# Substitutions in a nanobody against a folate-pathway pyrophosphokinase

The target was 2-amino-4-hydroxy-6-hydroxymethyldihydropteridine pyrophosphokinase, an enzyme of folate biosynthesis, from Alphaproteobacteria. The site comprised a largely polar helix face, a neighbouring strand and nearby loops.

Target sequence: MTELAKIYVALGANLPCDGLSPQETLTEALQRMSGRSVTPVSVSGYWTSPAWPDPARPAYVNAVAEIATDLSAGRLLRVLQDIEDGLGRERNMRWDSRTLDLDIVDYRGLVVDEAELTLPHPRAQERAFVLLPLQEIAPGWVHPVSKRGISELISCLSDEVLAETRPIR

Starting nanobody (VHH): EVKLVESGGGLVQPGGSLRLSCAASGSSEGFLIMGWYRQTPGKQRDLVADITLTGRTIYGDSVKGRFTISRDNTKNTVYLQMNSLKPEDTAVYYCYGLQPGKPLYWGQGTQVTVSS

Co-folded model of the target and the binder:
């Protein structure tokens, strides 16, 4: 069987917002994707990680989803940005901080380097909070540029970074 | 093994009502999102409605105000009340459910036909 190339989106939230926990914010983001012709096909469990660059800020809750869509990569990015704006920025208006981050990790292996769009995500392979949840739903994932498998990429992260990114039961 | 089983489809006159049910078996864990897509021959599946574990809902534009989605978390069951049915609502309706760490679950589909 020939496997179809897949699309992965990373989700993160770190602030309670308007009665929603970070996990509930991620669930609502997934739901809003469905309303915008972006179908979640699978989603990882939730993970927690320290805020960066300021670890004194609330910790993040992270997940990765595989999605299916007929949208181009550019239009997908706009949909994700609209969802971020609708959930994150409206609920945290004072200081331009976000309560929700949505990033395209990999769009069917496409490699793009444009001002508005870089694929695969330029820092995904450095981030335990992307790689650990991605491994849960895509243990066979191979980075489109480096051609390294996800287990190898995870082994390259520091023990400290790996220890700080923990599954939520 | 998790299975989604739809029921309640059938033939109904324009202006009529139907209630679809989708029961999940094989899992005691809640679904983050449960909902319904529909498909007519030769077309892609379209979102009808879905509902989160906490009760937040989204509806497709063509069904807003006529359809109501609800869920019973104790039975892992989602319901779609379809009122003011139109011939354009004729489709196969597919239940779906999303759980963390699992592939998306789909039901087998149930036919809804709106015809006089």
């Amino acid at each position: 069987m020939t496997e179809l190339a897949k699309i992965y989106v990373a989700l993160g939230a770190n602030l309670p917002c308007d009665g929603l926990s970070p996990q509930e914010t991620l669930t609502e983001a997934l739901q809003r994707m469905s309303g915008r012709s972006v179908t979640p096909v699978s989603v990882s469990g939730y993970w927690t990680s320290p805020a960066w660059p300021d670890p004194a800020r609330p910790a993040y809750v992270n997940a990765v989803a595989e999605i299916a869509t007929d949208l181009s990569a550019g239009r997908l990015l706009r949909v994700l940005q609209d969802i971020e704006d609708g959930l994150g920025r409206e609920r945290n208006m004072r200081w331009d901080s976000r309560t929700l981050d949505l990033d395209i990790v990999d769009y069917r292996g496409l490699v793009v380097d444009e001002a508005e769009l870089t694929l695969p995500h330029p820092r995904a392979q450095e981030r335990a909070f992307v790689l650990l949840p991605l491994q849960e739903i895509a243990p066979g994932w191979v980075h489109p540029v480096s051609k390294r498998g996800i287990s190898e990429l995870i082994s390259c992260l520091s023990d400290e970074v790996l220890a700080e990114t923990r599954p939520i039961r | 093994e998790v299975k989604l089983v739809e029921s309640g489809g059938g033939l109904v006159q324009p202006g009529g009502s139907l209630r679809l049910s989708c029961a999940a078996s094989g899992s005691s864990e809640g679904f983050l999102i449960m909902g319904w897509y529909r498909q007519t021959p030769g077309k892609q599946r379209d979102l009808v409605a879905d509902i989160t574990l906490t009760g937040r809902t989204i509806y497709g534009d063509s069904v807003k105000g006529r359809f109501t989605i609800s869920r019973d978390n104790t039975k892992n069951t989602v319901y779609l009340q379809m009122n003011s049915l139109k011939p354009e609502d004729t489709a196969v309706y597919y239940c779906y459910g999303l759980q963390p760490g699992k592939p998306l679950y789909w039901g087998q589909g149930t036919q809804v036909t709106v015809s006089s």

All structures and outcomes here were computed, with no binding measurements behind them. Residues were numbered sequentially along each chain, not by an antibody scheme.

In the starting model, the nanobody's CDR2 lay along the target helix from Glu24 to Arg32, while CDR3 made backbone hydrogen bonds with the target strand at Val41 and Val43. Each variant was made from the best design so far, the incumbent, and compared with it.

## T52Q

Thr52, in the binder's CDR2, rested against target Thr27 and Gln31. With glutamine there, the variant ranked higher and became the incumbent. Gln52 kept both contacts and added hydrogen bonds to target Glu28 and Gln31, probably because its longer side chain reached polar partners that threonine could not. Contacts also shifted elsewhere, including a new backbone hydrogen bond between binder Gly101 and target Ser44.

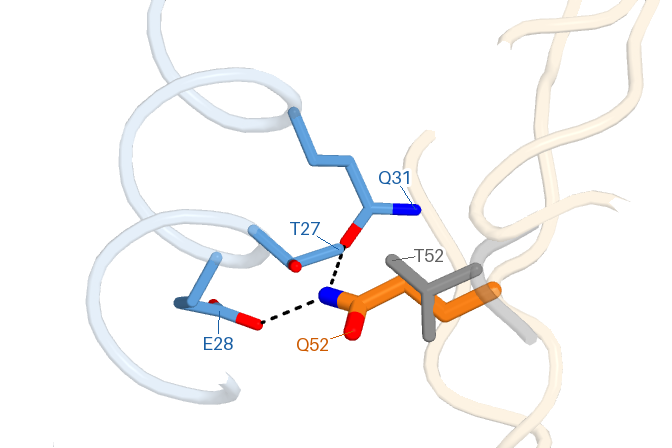
T52Q, with the old side chain in gray, the new one in orange, and target Thr27, Glu28 and Gln31 in blue. In every panel, a dashed line is a polar contact in that particular model; the text goes by what most predictions agree on, which may be fewer bonds.

## P103G

Glycine replaced CDR3 Pro103, which only grazed target Val41 and Ser42. This variant ranked far lower, and it could not be placed reliably on the target. Such marginal contacts did not explain the loss; proline may have held the loop in a shape suited to strand pairing.

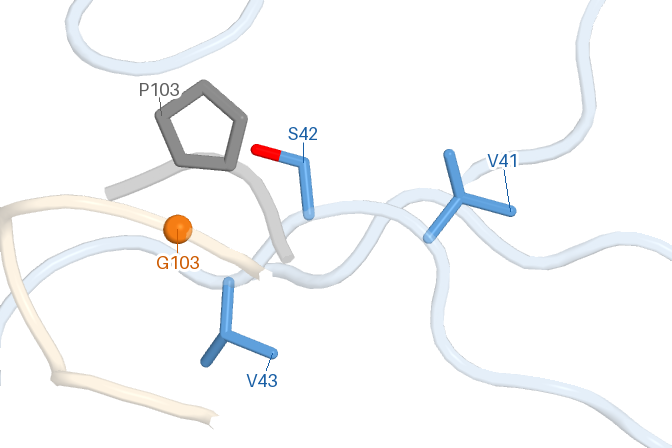
P103G, laid onto the earlier design's pose beside target Val41, Ser42 and Val43.

## L98Y

Leu98 of CDR3, which sat against target Val43, was changed to tyrosine. The result ranked far below the incumbent. No dependable binding geometry emerged, so I could only suspect that the larger, more polar ring did not fit where leucine had.

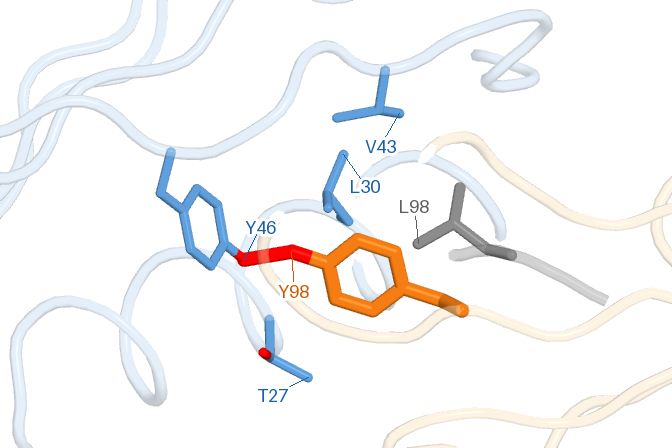
L98Y with target Thr27, Leu30, Val43 and Tyr46.

## I51H

CDR2 Ile51 made only glancing contact with target Gln31. Histidine in its place ranked far lower, leaving the arrangement of the complex uncertain. This position usually faces a nanobody's core, so a polar ring may have disturbed the support beneath CDR2.

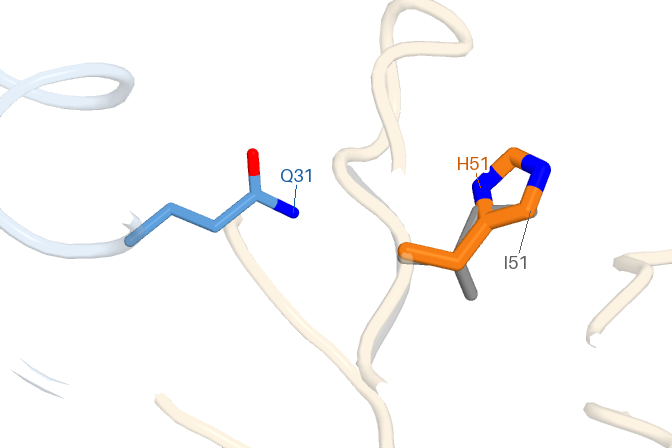
I51H near target Gln31.

## G101R

Arginine was substituted for CDR3 Gly101, whose backbone hydrogen-bonded to those of target Val43 and Ser44. The variant ranked higher, and G101R was carried forward with T52Q. Arg101 kept the bond to Val43, lost that to Ser44, and lay against target Gly45 and Glu136. The added packing probably helped, as might a positive charge near the glutamate, although no salt bridge was seen.

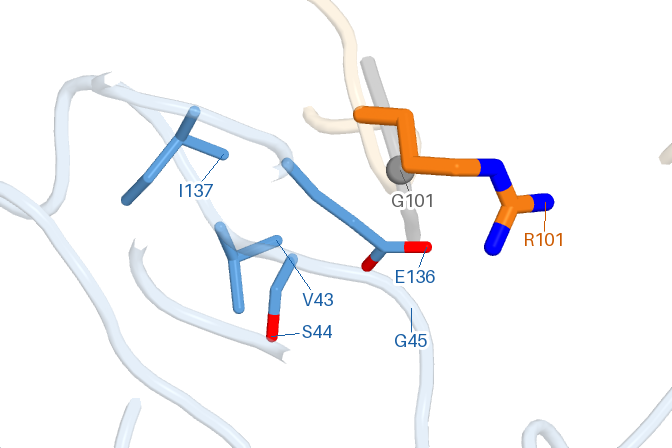
G101R with target Val43, Ser44, Gly45, Glu136 and Ile137.

## R101W

The binder's new Arg101, in contact with target Val43, Gly45 and Glu136, was next exchanged for tryptophan. It ranked lower. Yet Trp101 kept those contacts, hydrogen-bonded to Glu136 and reached target Arg169. The contacts did not account for the drop; arginine's charge or flexibility may have mattered more.

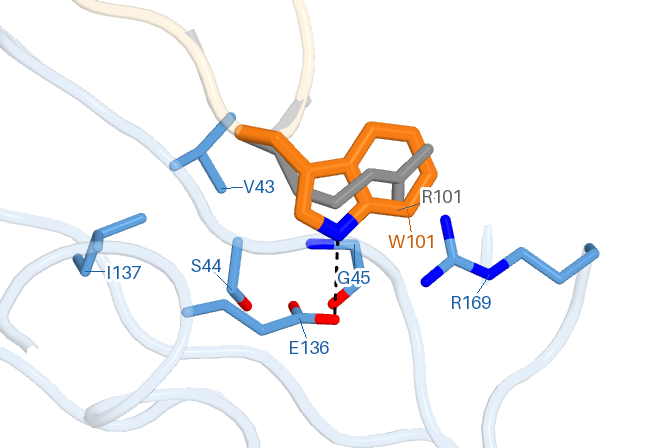
R101W among target Val43, Gly45, Glu136 and Arg169.

## Q52T

This substitution restored threonine at binder position 52, where glutamine touched target Thr27 and hydrogen-bonded to Glu28 and Gln31. The reversion ranked below the incumbent. Threonine retained the packing but neither hydrogen bond, supporting the idea that those bonds underlay glutamine's advantage.

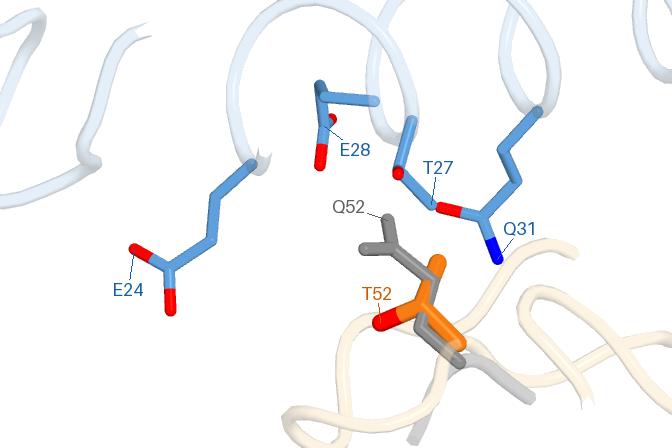
Q52T with target Glu24, Thr27, Glu28 and Gln31.

## R56Y

CDR2 Arg56 formed a salt bridge with target Glu28, leaned on Leu20 and made a backbone hydrogen bond with Gln31, but it also sat near the target's positively charged Arg32. Changing it to tyrosine gave a variant that ranked far lower. Tyr56 still touched and hydrogen-bonded to Glu28, but the salt bridge was gone. So were the hydrogen bond from binder Gln52 to Glu28 and the backbone bond between binder Asp50 and Gln31. This network apparently outweighed any relief of repulsion.

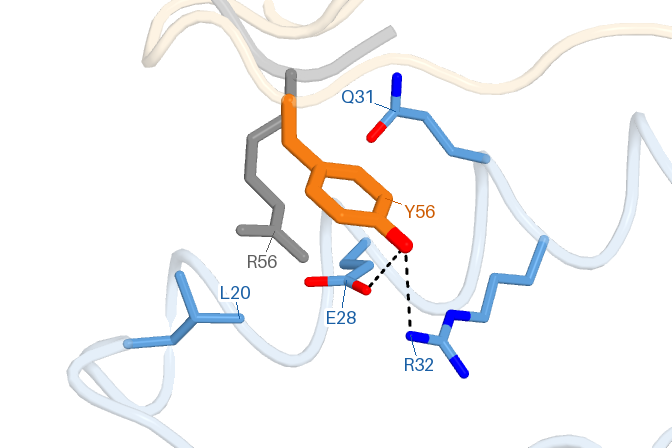
R56Y with target Leu20, Glu28, Gln31 and Arg32.

## K102Y

Lys102 in CDR3 merely brushed target Val41, Ser42 and Val43. A tyrosine there ranked about level with the incumbent and was not kept. It engaged the strand just as lightly, suggesting that this side chain contributed little.

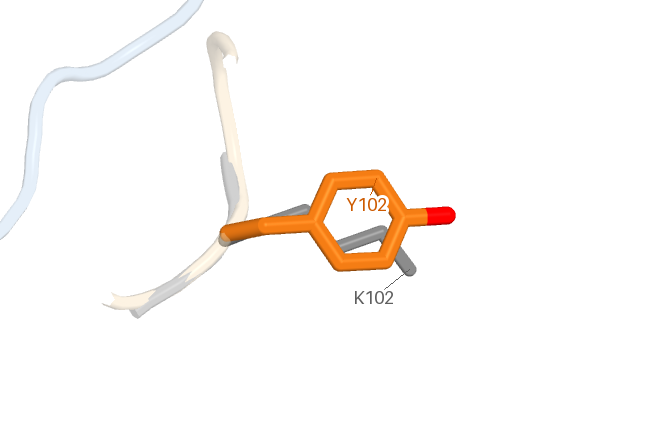
K102Y, with no target residue close enough to be drawn.

## L104V

CDR3 Leu104, which both packed against target Val41 and paired with its backbone, was shortened to valine. The variant ranked higher and took over as incumbent. Val104 preserved both interactions, while binder Tyr37 gained packing against target Thr39 and binder Tyr96 gained a hydrogen bond to the backbone of target Pro40. A compact, strand-favoring residue plausibly let the surrounding surfaces settle closer.

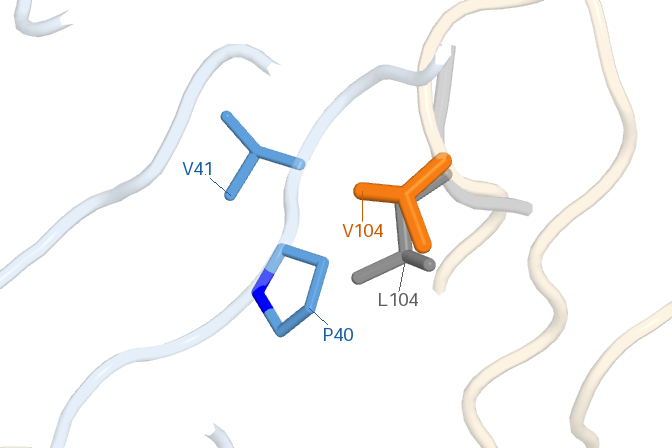
L104V beside target Pro40 and Val41.

## E29D

Glu29 of CDR1 had no persistent contact with the target. Substituting aspartate left the ranking essentially unchanged, and the incumbent stayed. Asp29 found no steady partner either, as expected of a conservative change outside the interface.

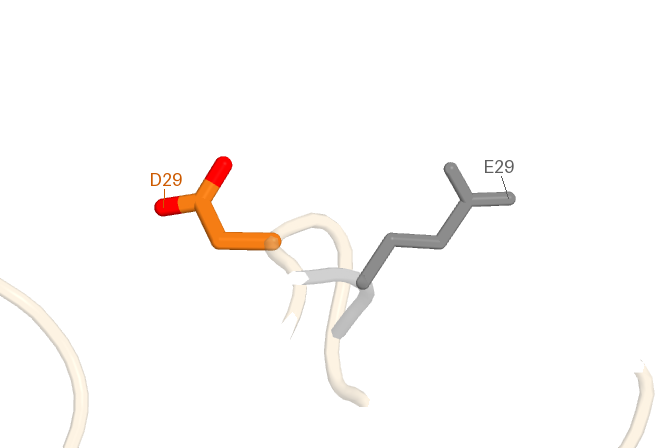
E29D, with no target residue near enough to show.

## R56I

Isoleucine was tried in place of binder Arg56, the salt-bridge partner of target Glu28 and a neighbour of Leu20. It ranked lower. Only the backbone hydrogen bond with target Gln31 survived at this position, presumably because a short hydrocarbon offered neither the reach nor the charge.

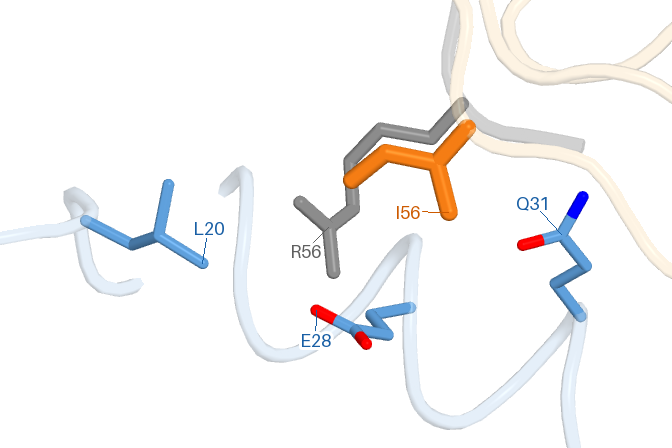
R56I with target Leu20, Glu28 and Gln31.

## V104I

Binder Val104, paired with and packed against target Val41, was enlarged to isoleucine. The extra carbon left the variant ranked lower. Both interactions with Val41 persisted, but binder Tyr96 lost its hydrogen bond to target Pro40. Since isoleucine is also β-branched, valine's advantage over both it and leucine seemed to lie in size.

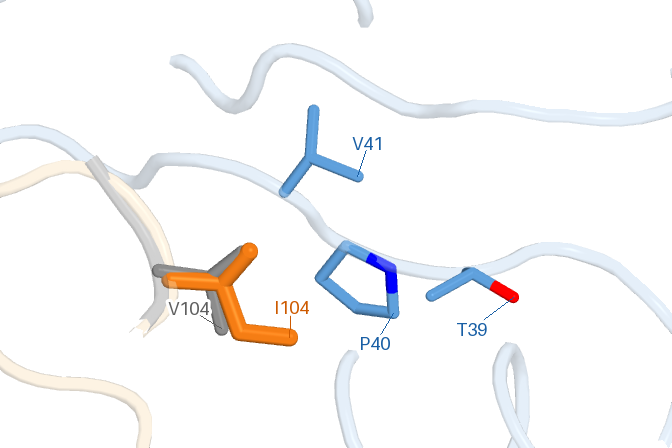
V104I beside target Thr39, Pro40 and Val41.

## Y96T

Threonine replaced CDR3 Tyr96, the residue hydrogen-bonded to the backbone of target Pro40. The two designs ranked about the same, so tyrosine remained. Thr96 made no lasting target contact, while binder Leu98 traded target Ser42 for Pro40 and binder Leu32 picked up target Tyr46. Either these shifts compensated, or the tyrosine's bond was not the main benefit of L104V.

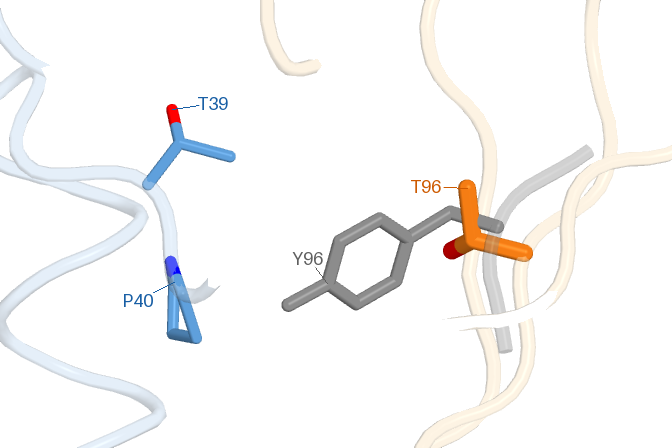
Y96T with target Thr39 and Pro40.

## R56F

Binder Arg56, lying by target Leu20, Glu28 and Arg32, was changed to phenylalanine. This variant ranked far below the incumbent. The ring lay against target Glu28 and Gln31 but could form no salt bridge. As with tyrosine, binder Asp50 and Gln52 each lost a hydrogen bond to the helix, suggesting that an aromatic ring here unsettled its neighbours.

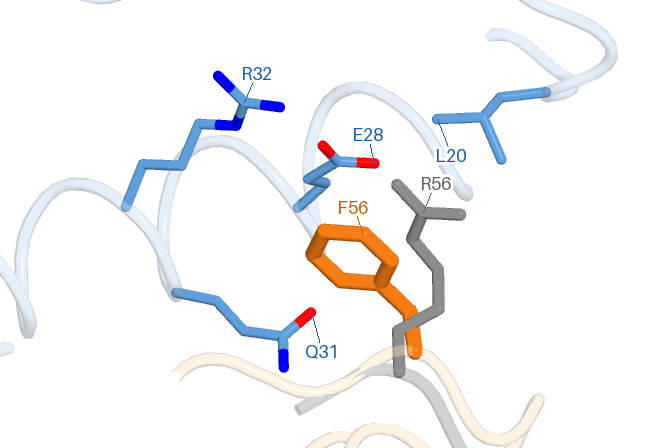
R56F with target Leu20, Glu28, Gln31 and Arg32.

## I33H

Ile33 in CDR1 nestled against target Leu30 and Gln31. The histidine variant ranked far lower and yielded no trustworthy model of the complex. A flat, polar imidazole was probably a poor substitute for an aliphatic side chain beside that leucine.

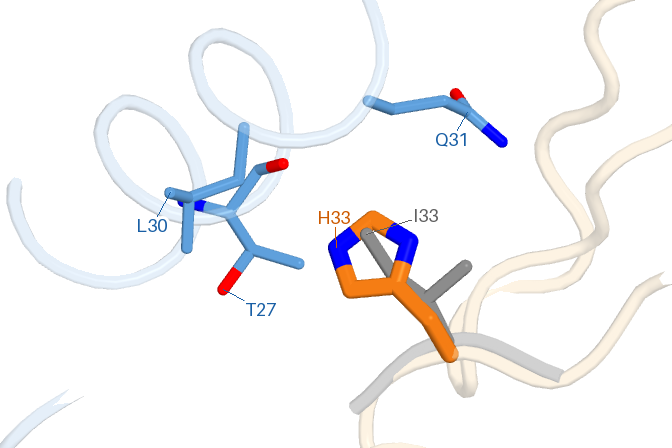
I33H, laid onto the earlier design's pose beside target Thr27, Leu30 and Gln31.

## R56Y in the Val104 background

Tyrosine again replaced binder Arg56, still salt-bridged to target Glu28, this time in an incumbent carrying L104V. It ranked lower, though by less than before. Tyr56 hydrogen-bonded to Glu28, but binder Asp50 and Gln52 lost the same bonds as earlier, and binder Tyr96 lost its bond to target Pro40. The missing charge pair was again a likely cause; the contacts did not explain the milder penalty.

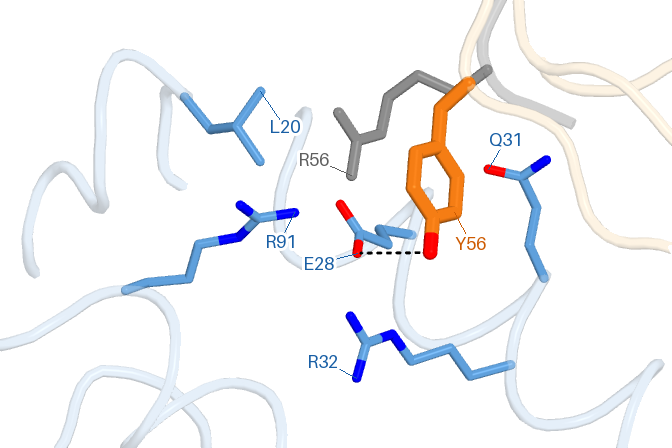
R56Y with target Leu20, Glu28, Gln31, Arg32 and Arg91.

## T52Q+G101R+L104V

The best design overall carried T52Q+G101R+L104V. It ranked far higher than the starting nanobody, and its interface was predicted with confidence.

Final sequence: EVKLVESGGGLVQPGGSLRLSCAASGSSEGFLIMGWYRQTPGKQRDLVADIQLTGRTIYGDSVKGRFTISRDNTKNTVYLQMNSLKPEDTAVYYCYGLQPRKPVYWGQGTQVTVSS

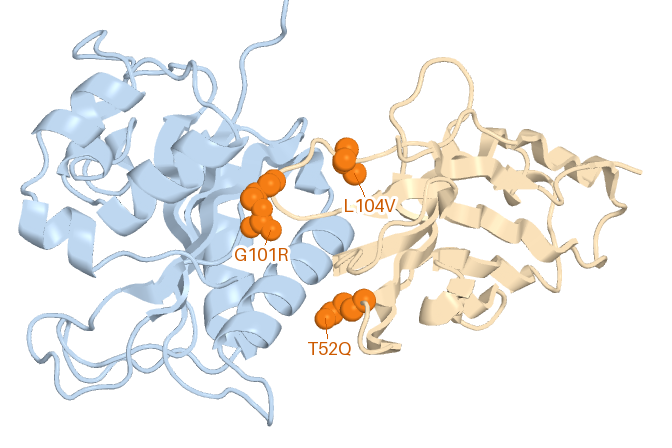
The final complex, with the target in pale blue, the binder in pale orange, and the side chains changed by T52Q+G101R+L104V as orange spheres.

Against the target helix, the predictions favored long polar side chains around Glu28 and Gln31: glutamine at binder position 52 for hydrogen bonds and arginine at 56 for the salt bridge, alongside Asp50. Along the target strand, they favored backbone pairing with Val41 and Val43, using a compact valine at binder position 104 and arginine, rather than glycine or tryptophan, at 101. Binder Ile33 and Leu98 supplied aliphatic packing against target Leu30 and Val43.

The substitutions to avoid in the binder, by these predictions, were aromatic or aliphatic replacements for Arg56, polar rings at 33, 51 and 98, extra bulk at 104, and glycine for Pro103. Positions 29, 96 and 102 each tolerated the one substitution tried, with no predicted gain.